Client: The target is 2-C-methyl-D-erythritol 4-phosphate cytidylyltransferase from Rubrobacter xylanophilus.

Target sequence: MSGAVALVLAGGSGTRMGRPKQFIELLGRPALYHTLRAFQEAREVERIYAVGEEERIRDLASGCGIDKLCGCARPGESRALSARNGLLLCGEEDGVICLIHDGSRCLVTPQLIGRVVRAVEEGADGAIPAVPVPDTIKVADGERVLKTLDRSSLRAAQTPQAFRLGLLRRVFSAPEEVLREATDDASLVERAGGEVRLVPGERTNIKLTSPEDLVLAEAILAARERRGSRL

Starting minibinder: SRRNRERARRVREYLFRHRHTLDPELARELVEAYIAWMRGEGVDPARIRRLFDRGEWEELRELMERDGRR

Predicted starting complex, target first:
Amino acid sequence: MSGAVALVLAGGSGTRMGRPKQFIELLGRPALYHTLRAFQEAREVERIYAVGEEERIRDLASGCGIDKLCGCARPGESRALSARNGLLLCGEEDGVICLIHDGSRCLVTPQLIGRVVRAVEEGADGAIPAVPVPDTIKVADGERVLKTLDRSSLRAAQTPQAFRLGLLRRVFSAPEEVLREATDDASLVERAGGEVRLVPGERTNIKLTSPEDLVLAEAILAARERRGSRL
Amino acid sequence: SRRNRERARRVREYLFRHRHTLDPELARELVEAYIAWMRGEGVDPARIRRLFDRGEWEELRELMERDGRR
């Protein structure tokens, strides 16, 4: 039986939306609460670690049924350095599966979490959710088009991204320059020669990047509550 | 409620601003959220769904805008 741990990265201080996006409320709860709730509800996850403002994160989790939250690390200078801080806090053995997740993906589902964990349990070095790329992608140099990519071979990566802790510990020992350049966790594993498997992602698993995304996120959350109420 | 009408208004605006680029499955979620938040306001869910399914965007916009003015 899987006893996976989750590492939720919530250290961004983005002000595009007038305050840190992970704390903007959707249906009366901070976006990060919805993220944490998904991991709380995932049966494969035993413990949650966060990276971010500890007092605020513990306050939003307190009294809300997020009892798997067991530690919080300080953010680093980049996403990968924040993940490294969180990994140092994880005390579990090297064989335990760890999911690394962007806290601003507040529409992640327990089902998606489980799918990613199972792929690693079944033998992958790592697993990430991904969706097809619907738009044609151009490689550009300023305003010039250099080439068009074959989108049928492209996938848009999401989180959570799952790996064994031992692998993550080795990979995140890379020089800080390497870590600062990484845009996701899988790329560091790939750099180290690890095989990363794709699993089906979810189109609703969006990353909050602009104020308009809040409308879509809130609508999706509300739809889930309606379907859940019917059960 | 007043809160739900405001949510529905924002969904309508987002849906029509992004209708040409929005993933169809996400657009459906927005339509269903609109219907749910406008419950009790005299909207016709079957007609809204039919217009959406048929891609009749101008008629759908007119219908949703009319509902919002009530």
């Amino acid at each position: 039986m899987s006893g996976a741990v989750a590492l939720v990265l919530a250290g961004g201080s983005g002000t595009r939306m007038g305050r840190p996006k992970q704390f903007i409320e959707l249906l009366g709860r901070p976006a990060l609460y919805h993220t944490l709730r998904a991991f709380q509800e995932a049966r494969e996850v035993e413990r949650i670690y966060a990276v971010g403002e500890e007092e605020r994160i513990r306050d939003l989790a307190s009294g809300c049924g997020i009892d798997k939250l067991c530690g919080c690390a300080r953010p680093g200078e980049s996403r990968a350095l924040s993940a490294r801080n969180g990994l140092l806090l994880c005390g579990e053995e090297d064989g335990v599966i760890c999911l690394i997740h962007d806290g601003s993906r507040c529409l992640v589902t327990p089902q998606l979490i489980g799918r990613v964990v199972r792929a690693v349990e079944e033998g992958a070095d790592g697993a990430i959710p991904a969706v097809p790329v619907p738009d044609t992608i151009k490689v550009a140099d300023g305003e010039r088009v250099l080439k068009t990519l074959d989108r049928s071979s492209l996938r848009a990566a999401q989180t959570p991204q799952a790996f064994r802790l031992g692998l993550l510990r080795r990979v995140f020992s890379a020089p800080e320059e390497v870590l600062r350049e990484a845009t996701d966790d899988a790329s560091l594993v790939e750099r180290a020669g690890g095989e990363v498997r794709l699993v089906p992602g979810e189109r609703t698993n969006i990353k909050l990047t602009s104020p308009e995304d809040l409308v879509l996120a809130e609508a999706i959350l509300a739809a889930r509550e309606r379907r859940g109420s019917r059960l | 409620s007043r809160r739900n009408r405001e949510r529905a208004r924002r969904v309508r605006e987002y849906l029509f601003r992004h209708r040409h680029t929005l993933d169809p499955e996400l657009a459906r979620e927005l339509v269903e959220a609109y219907i749910a938040w406008m419950r009790g306001e005299g909207v016709d869910p079957a007609r809204i769904r039919r217009l959406f399914d048929r891609g009749e965007w101008e008629e759908l916009r007119e219908l949703m805008e009319r509902d919002g003015r009530r």

Consultant: All structures and binding outcomes here are computational predictions, not measurements.

Client: The first mutant is D23P/W37F. The binder's loop residue Asp23 forms a salt bridge with target Arg203, and Trp37 in helix 2 rests on target Glu218, Ala219 and Ala222. Is predicted binding up, down or flat?

Consultant: Up, so both replacements carry forward. Pro23 still touches Arg203, without the bridge, while Phe37 meets target Leu27 and Ala222. Binder Arg7 also reaches Leu27. The smaller ring may fit better, though neither replacement is isolated.

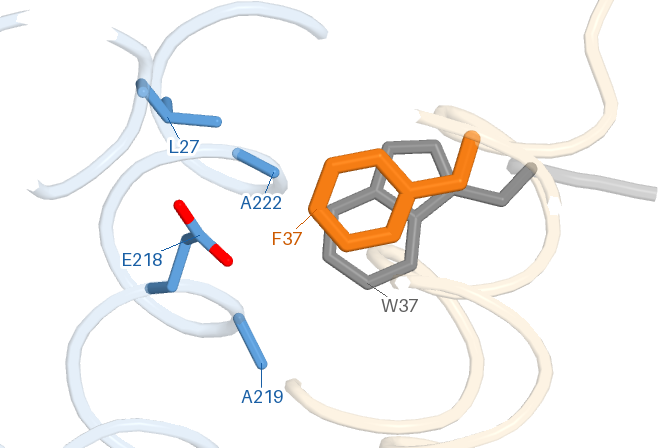
W37F beside target Leu27, Glu218, Ala219 and Ala222, with the old side chain gray, the new one orange and target residues blue. Only one of the repeated predictions is pictured each time, with dashes for its possible hydrogen bonds; a bond that most other predictions lack is treated as absent in the text.

Client: In helix 1, Val11 grazes target Val215 and Ala219, and His18 hydrogen-bonds to target Glu212. Would V11L/H18Y be expected to hold more firmly?

Consultant: No, far less firmly. No reliable binding pose emerges. The larger side chains may crowd the interface or cost the hydrogen bond.

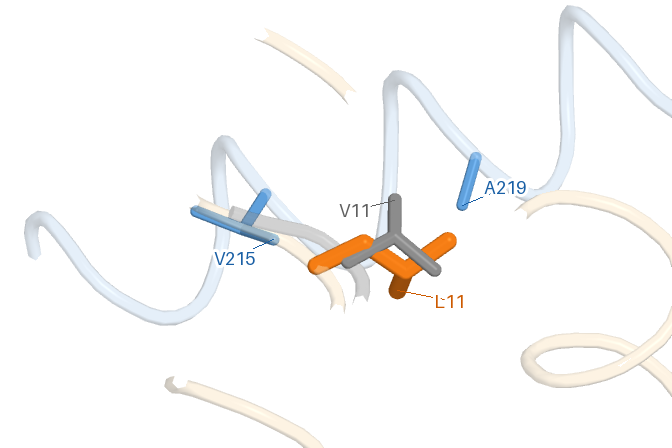
V11L beside target Val215 and Ala219.

Client: Also in helix 1, Arg7 touches target Leu27 and bridges to target Glu218, while Phe16 has no consistent contact. Does R7Y/F16L make a better predicted binder?

Consultant: No, a much worse one, with no dependable placement. Tyrosine cannot supply the positive charge that pairs with Glu218, which may be the reason.

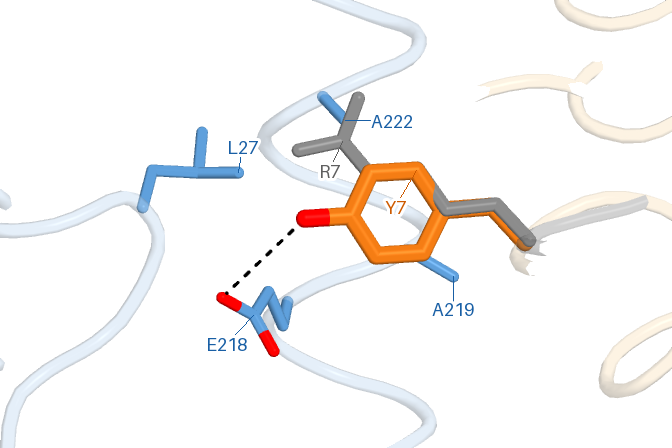
R7Y near target Leu27, Glu218, Ala219 and Ala222, with the old binder overlaid on the new pose.

Client: R10I/Y14V changes the same helix, where Arg10 lies against target Val215 and Tyr14 covers target Glu212, Val215 and Leu216. Is the prediction up, down or flat?

Consultant: Sharply down, and the pose is uncertain. Short, branched side chains probably cannot reach across this largely hydrophobic patch.

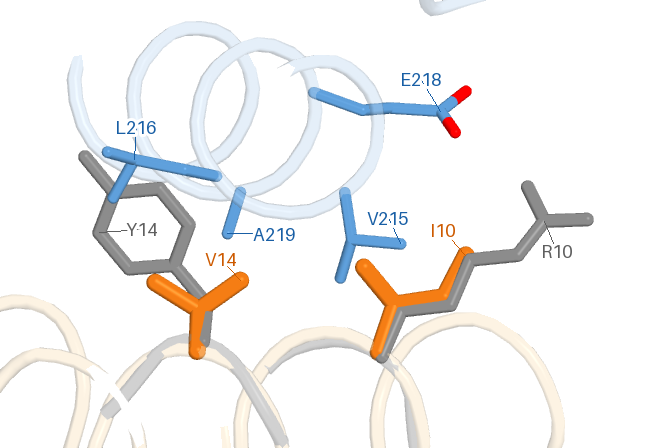
R10I/Y14V near target Val215, Leu216, Glu218 and Ala219, with the old binder overlaid on the new pose.

Client: R7F/R49Q replaces Arg7, the partner of target Leu27 and Glu218, and helix 3's Arg49, which sits near the likewise positive target Arg226. Would the modelled hold be firmer?

Consultant: No, less firm. Phe7 touches Glu218 but loses the salt bridge and Leu27. Those losses plausibly outweigh any repulsion relieved by Gln49, which makes no lasting contact.

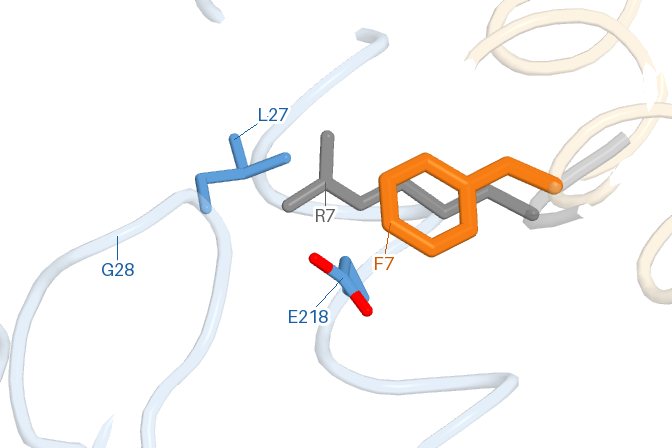
R7F beside target Leu27, Gly28 and Glu218.

Client: In helix 2, Leu26 contacts target Arg203 and Thr204, and Leu30 contacts target Leu216. Does L26W/L30K improve predicted binding?

Consultant: No, it is far worse, without a trustworthy pose. Tryptophan may be too bulky, and lysine may bury a charge against hydrophobic Leu216.

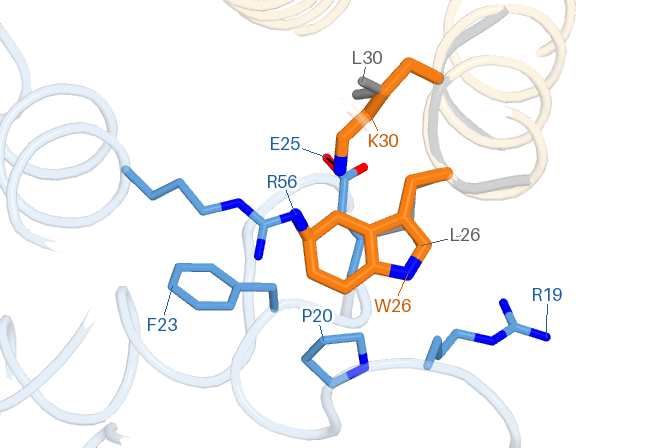
L26W/L30K with target Arg19, Pro20, Phe23, Glu25 and Arg56, the old binder overlaid on the new pose.

Client: Binder Arg10 leans on target Val215, and helix 2's Glu25 on target Arg203. Does R10M/E25D send predicted binding up, down or leave it flat?

Consultant: Far down. Both new residues keep those partners, binder Tyr14 loses target Leu216, and binder Phe37 gains target Glu218 and Ala219. These contacts don't explain so large a drop.

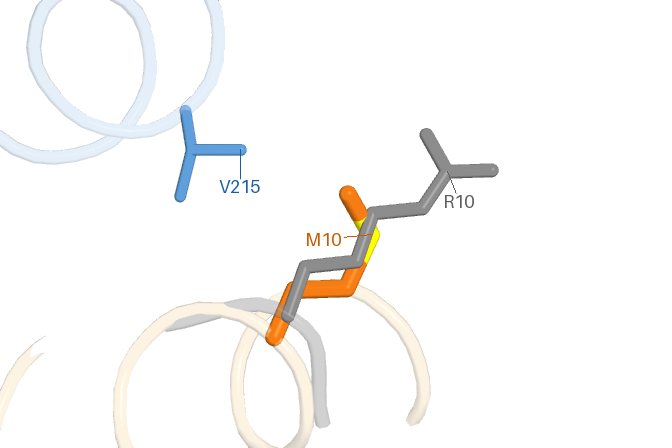
R10M beside target Val215.

Client: Neither the binder's loop residue Arg39 nor Pro45 in helix 3 consistently touches the target. Would R39E/P45E be expected to hold more firmly?

Consultant: Yes, more firmly, making it the best design so far. Both glutamates form salt bridges with target Arg226, while binder Glu32 loses its own. Negative charge probably suits the surroundings of that arginine.

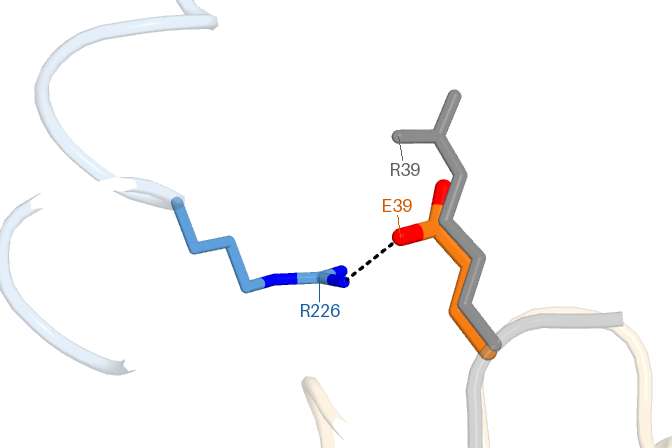
R39E beside target Arg226.

Client: Helix 2's Glu29 touches target Ile220 and pairs with target Arg227, while binder Glu45 pairs with Arg226. Does E29Y/E45A make a better predicted binder?

Consultant: Yes, slightly, and both replacements stay. Tyr29 spreads over target Thr204, Ile220 and Ala223, while Ala45 makes no regular contact. The broader packing may offset the lost bridges, especially with binder Glu39 still serving Arg226.

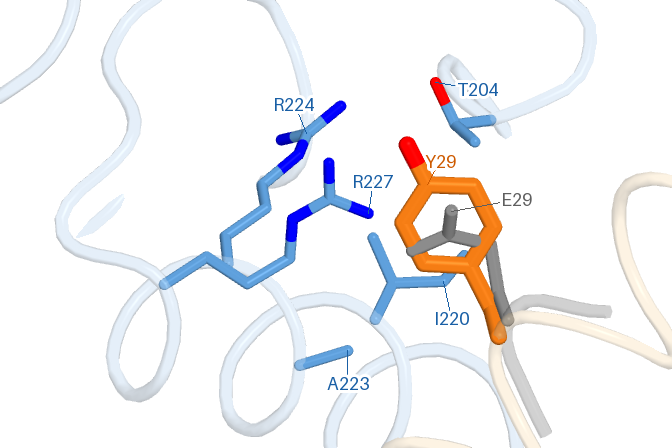
E29Y among target Thr204, Ile220, Ala223, Arg224 and Arg227.

Client: In helix 2, Glu25 now only brushes target Arg203 and Thr204, and Ala33 sits on target Ala219. Is the prediction for E25V/A33G up, down or flat?

Consultant: Up, giving the best design so far. Valine settles against Arg203, and glycine skims target Ala219, Ala222 and Ala223. Binder Ala36 gains Ala222, and Phe37 gains target Glu218 and Ala219, although binder Tyr14 loses target Leu216. Glycine may let the helices draw closer, but valine could also contribute.

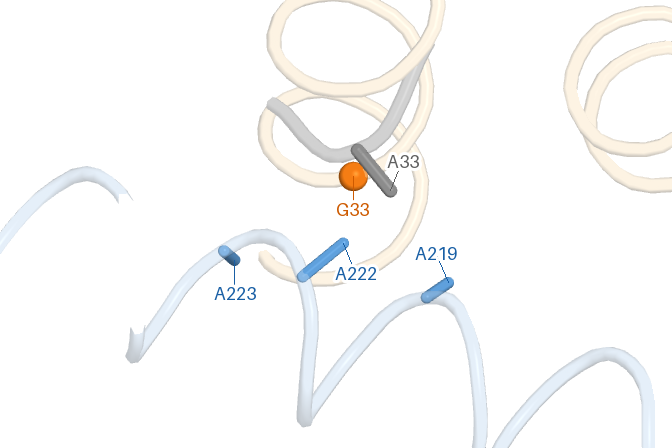
A33G opposite target Ala219, Ala222 and Ala223.

Client: Y29E/I35L removes the ring covering target Thr204, Ile220 and Ala223, and replaces helix 2's Ile35, which grazes target Arg226. Would the modelled grip be firmer?

Consultant: No, about as firm as before, so neither is kept. Glu29 retains Ile220 and bridges to target Arg227, and Leu35 makes a backbone hydrogen bond with Arg226. Losses elsewhere, including binder Arg17's bridge to target Glu212, may cancel these gains.

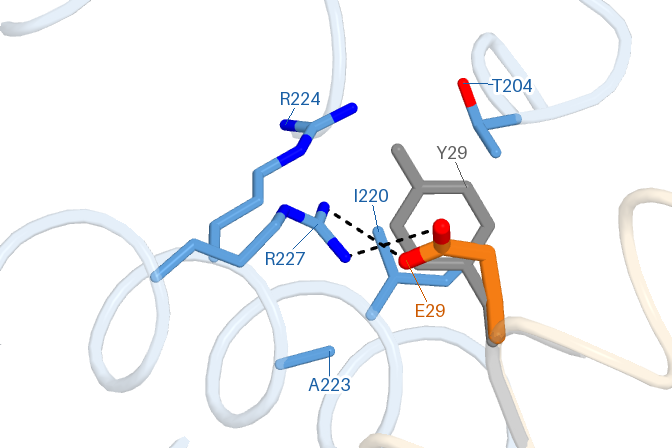
Y29E among target Thr204, Ile220, Ala223, Arg224 and Arg227.

Client: Y29L/G33W replaces that same tyrosine and the glycine skimming target Ala219, Ala222 and Ala223. Is this mutant predicted to bind better?

Consultant: No, much worse. Leu29 keeps only target Ile220, and Trp33 meets target Leu27, Ala219 and Ala222. The binder shifts, its Arg7 losing Leu27 and the Glu218 bridge, and its Arg10 losing target Val215. The large ring probably forces that movement.

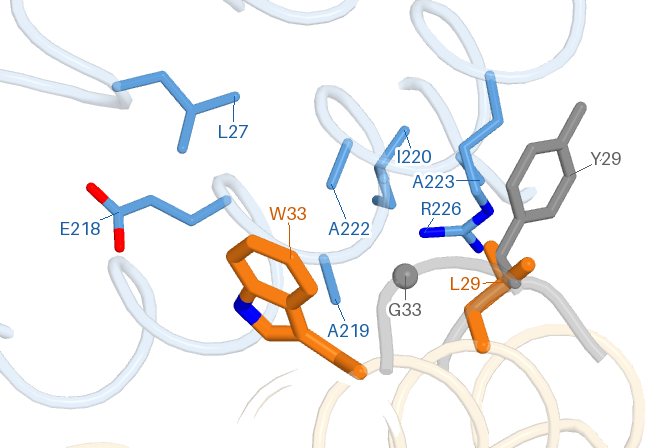
Y29L/G33W with target Leu27, Glu218, Ala219, Ile220, Ala222, Ala223 and Arg226.

Client: Binder Phe16 still has no regular partner, and Pro23 rests against target Arg203. With F16L/P23D, is predicted binding up, down or flat?

Consultant: Flat, so the design stays unchanged. Asp23 restores the Arg203 bridge and binder Leu26 gains target Leu216, with no evident net benefit. Leu16 stays off the interface, and its tolerance here points to R7Y as the trouble in R7Y/F16L.

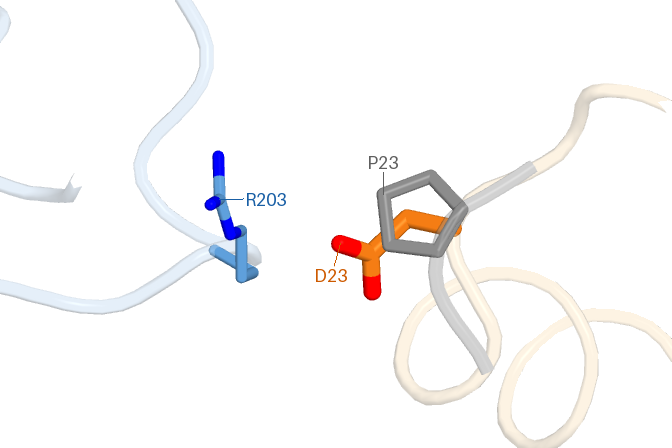
P23D beside target Arg203.

Client: Binder Tyr29 covers target Thr204, Ile220 and Ala223, and Ile35 lightly touches target Arg226. Would Y29L/I35E be expected to hold more firmly?

Consultant: No, about as firmly, and it is not adopted. Leu29 touches only Ile220. Glu35 bridges to Arg226 as binder Glu39 lets go, apparently trading one pairing for another. Since Y29L is tolerated here, G33W is the likelier cause of the earlier drop.

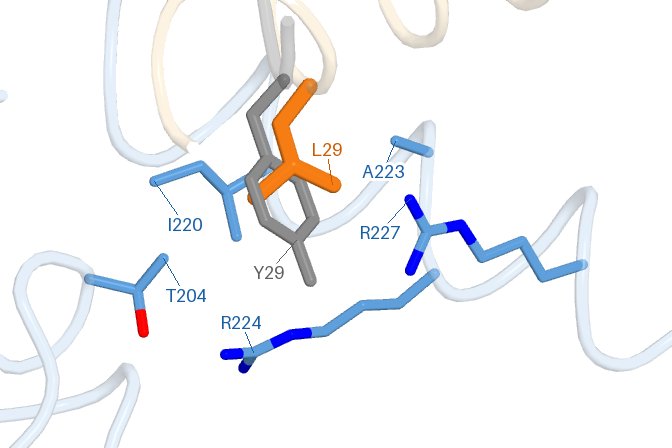
Y29L among target Thr204, Ile220, Ala223, Arg224 and Arg227.

Client: Which design ranks best overall?

Consultant: The one carrying D23P/E25V/E29Y/A33G/W37F/R39E/P45A. It is predicted to bind far better than the start, with a confidently modelled interface.

Its sequence: SRRNRERARRVREYLFRHRHTLPPVLARYLVEGYIAFMEGEGVDAARIRRLFDRGEWEELRELMERDGRR

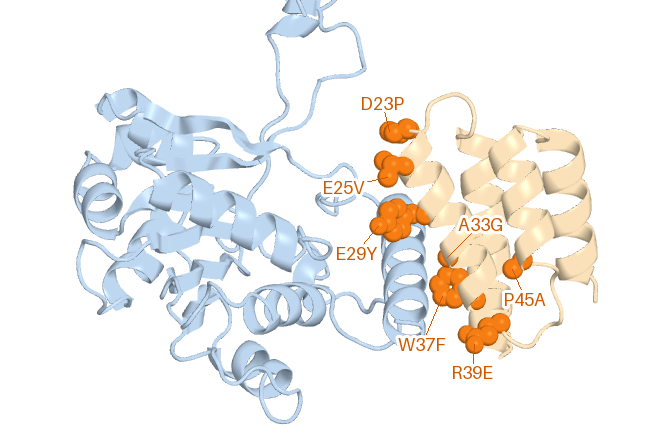
The whole final complex, with the target pale blue, the binder pale orange and side chains that differ from the start as orange spheres.

Client: What does this target want from a binder?

Consultant: The predictions favor close packing along the target's helical surface from Glu212 to Arg227, bordered by complementary charges. On binder helix 1, they favor Arg7 against target Leu27 and Glu218, with long Arg10 and aromatic Tyr14 over target Val215. Binder Arg17 and His18 provide polar partners for Glu212.

On helix 2, they favor hydrophobic Val25 and Leu26 at the target's Arg203 loop, Leu30 on target Leu216, a tiny residue at 33 opposite the target's alanines, and Phe37 beside Leu27. Binder position 29 is more forgiving, accepting tyrosine, leucine or glutamate against target Ile220. Target Arg226 appears to prefer an acidic partner such as Glu39, though extra ones may add little.

The changes to avoid are aromatics at binder position 7, short branched residues at 10 and 14, added bulk at 11, 18, 26 or 33, charge at 30, and R10M/E25D. Because replacements come in pairs, each single-position preference remains an inference.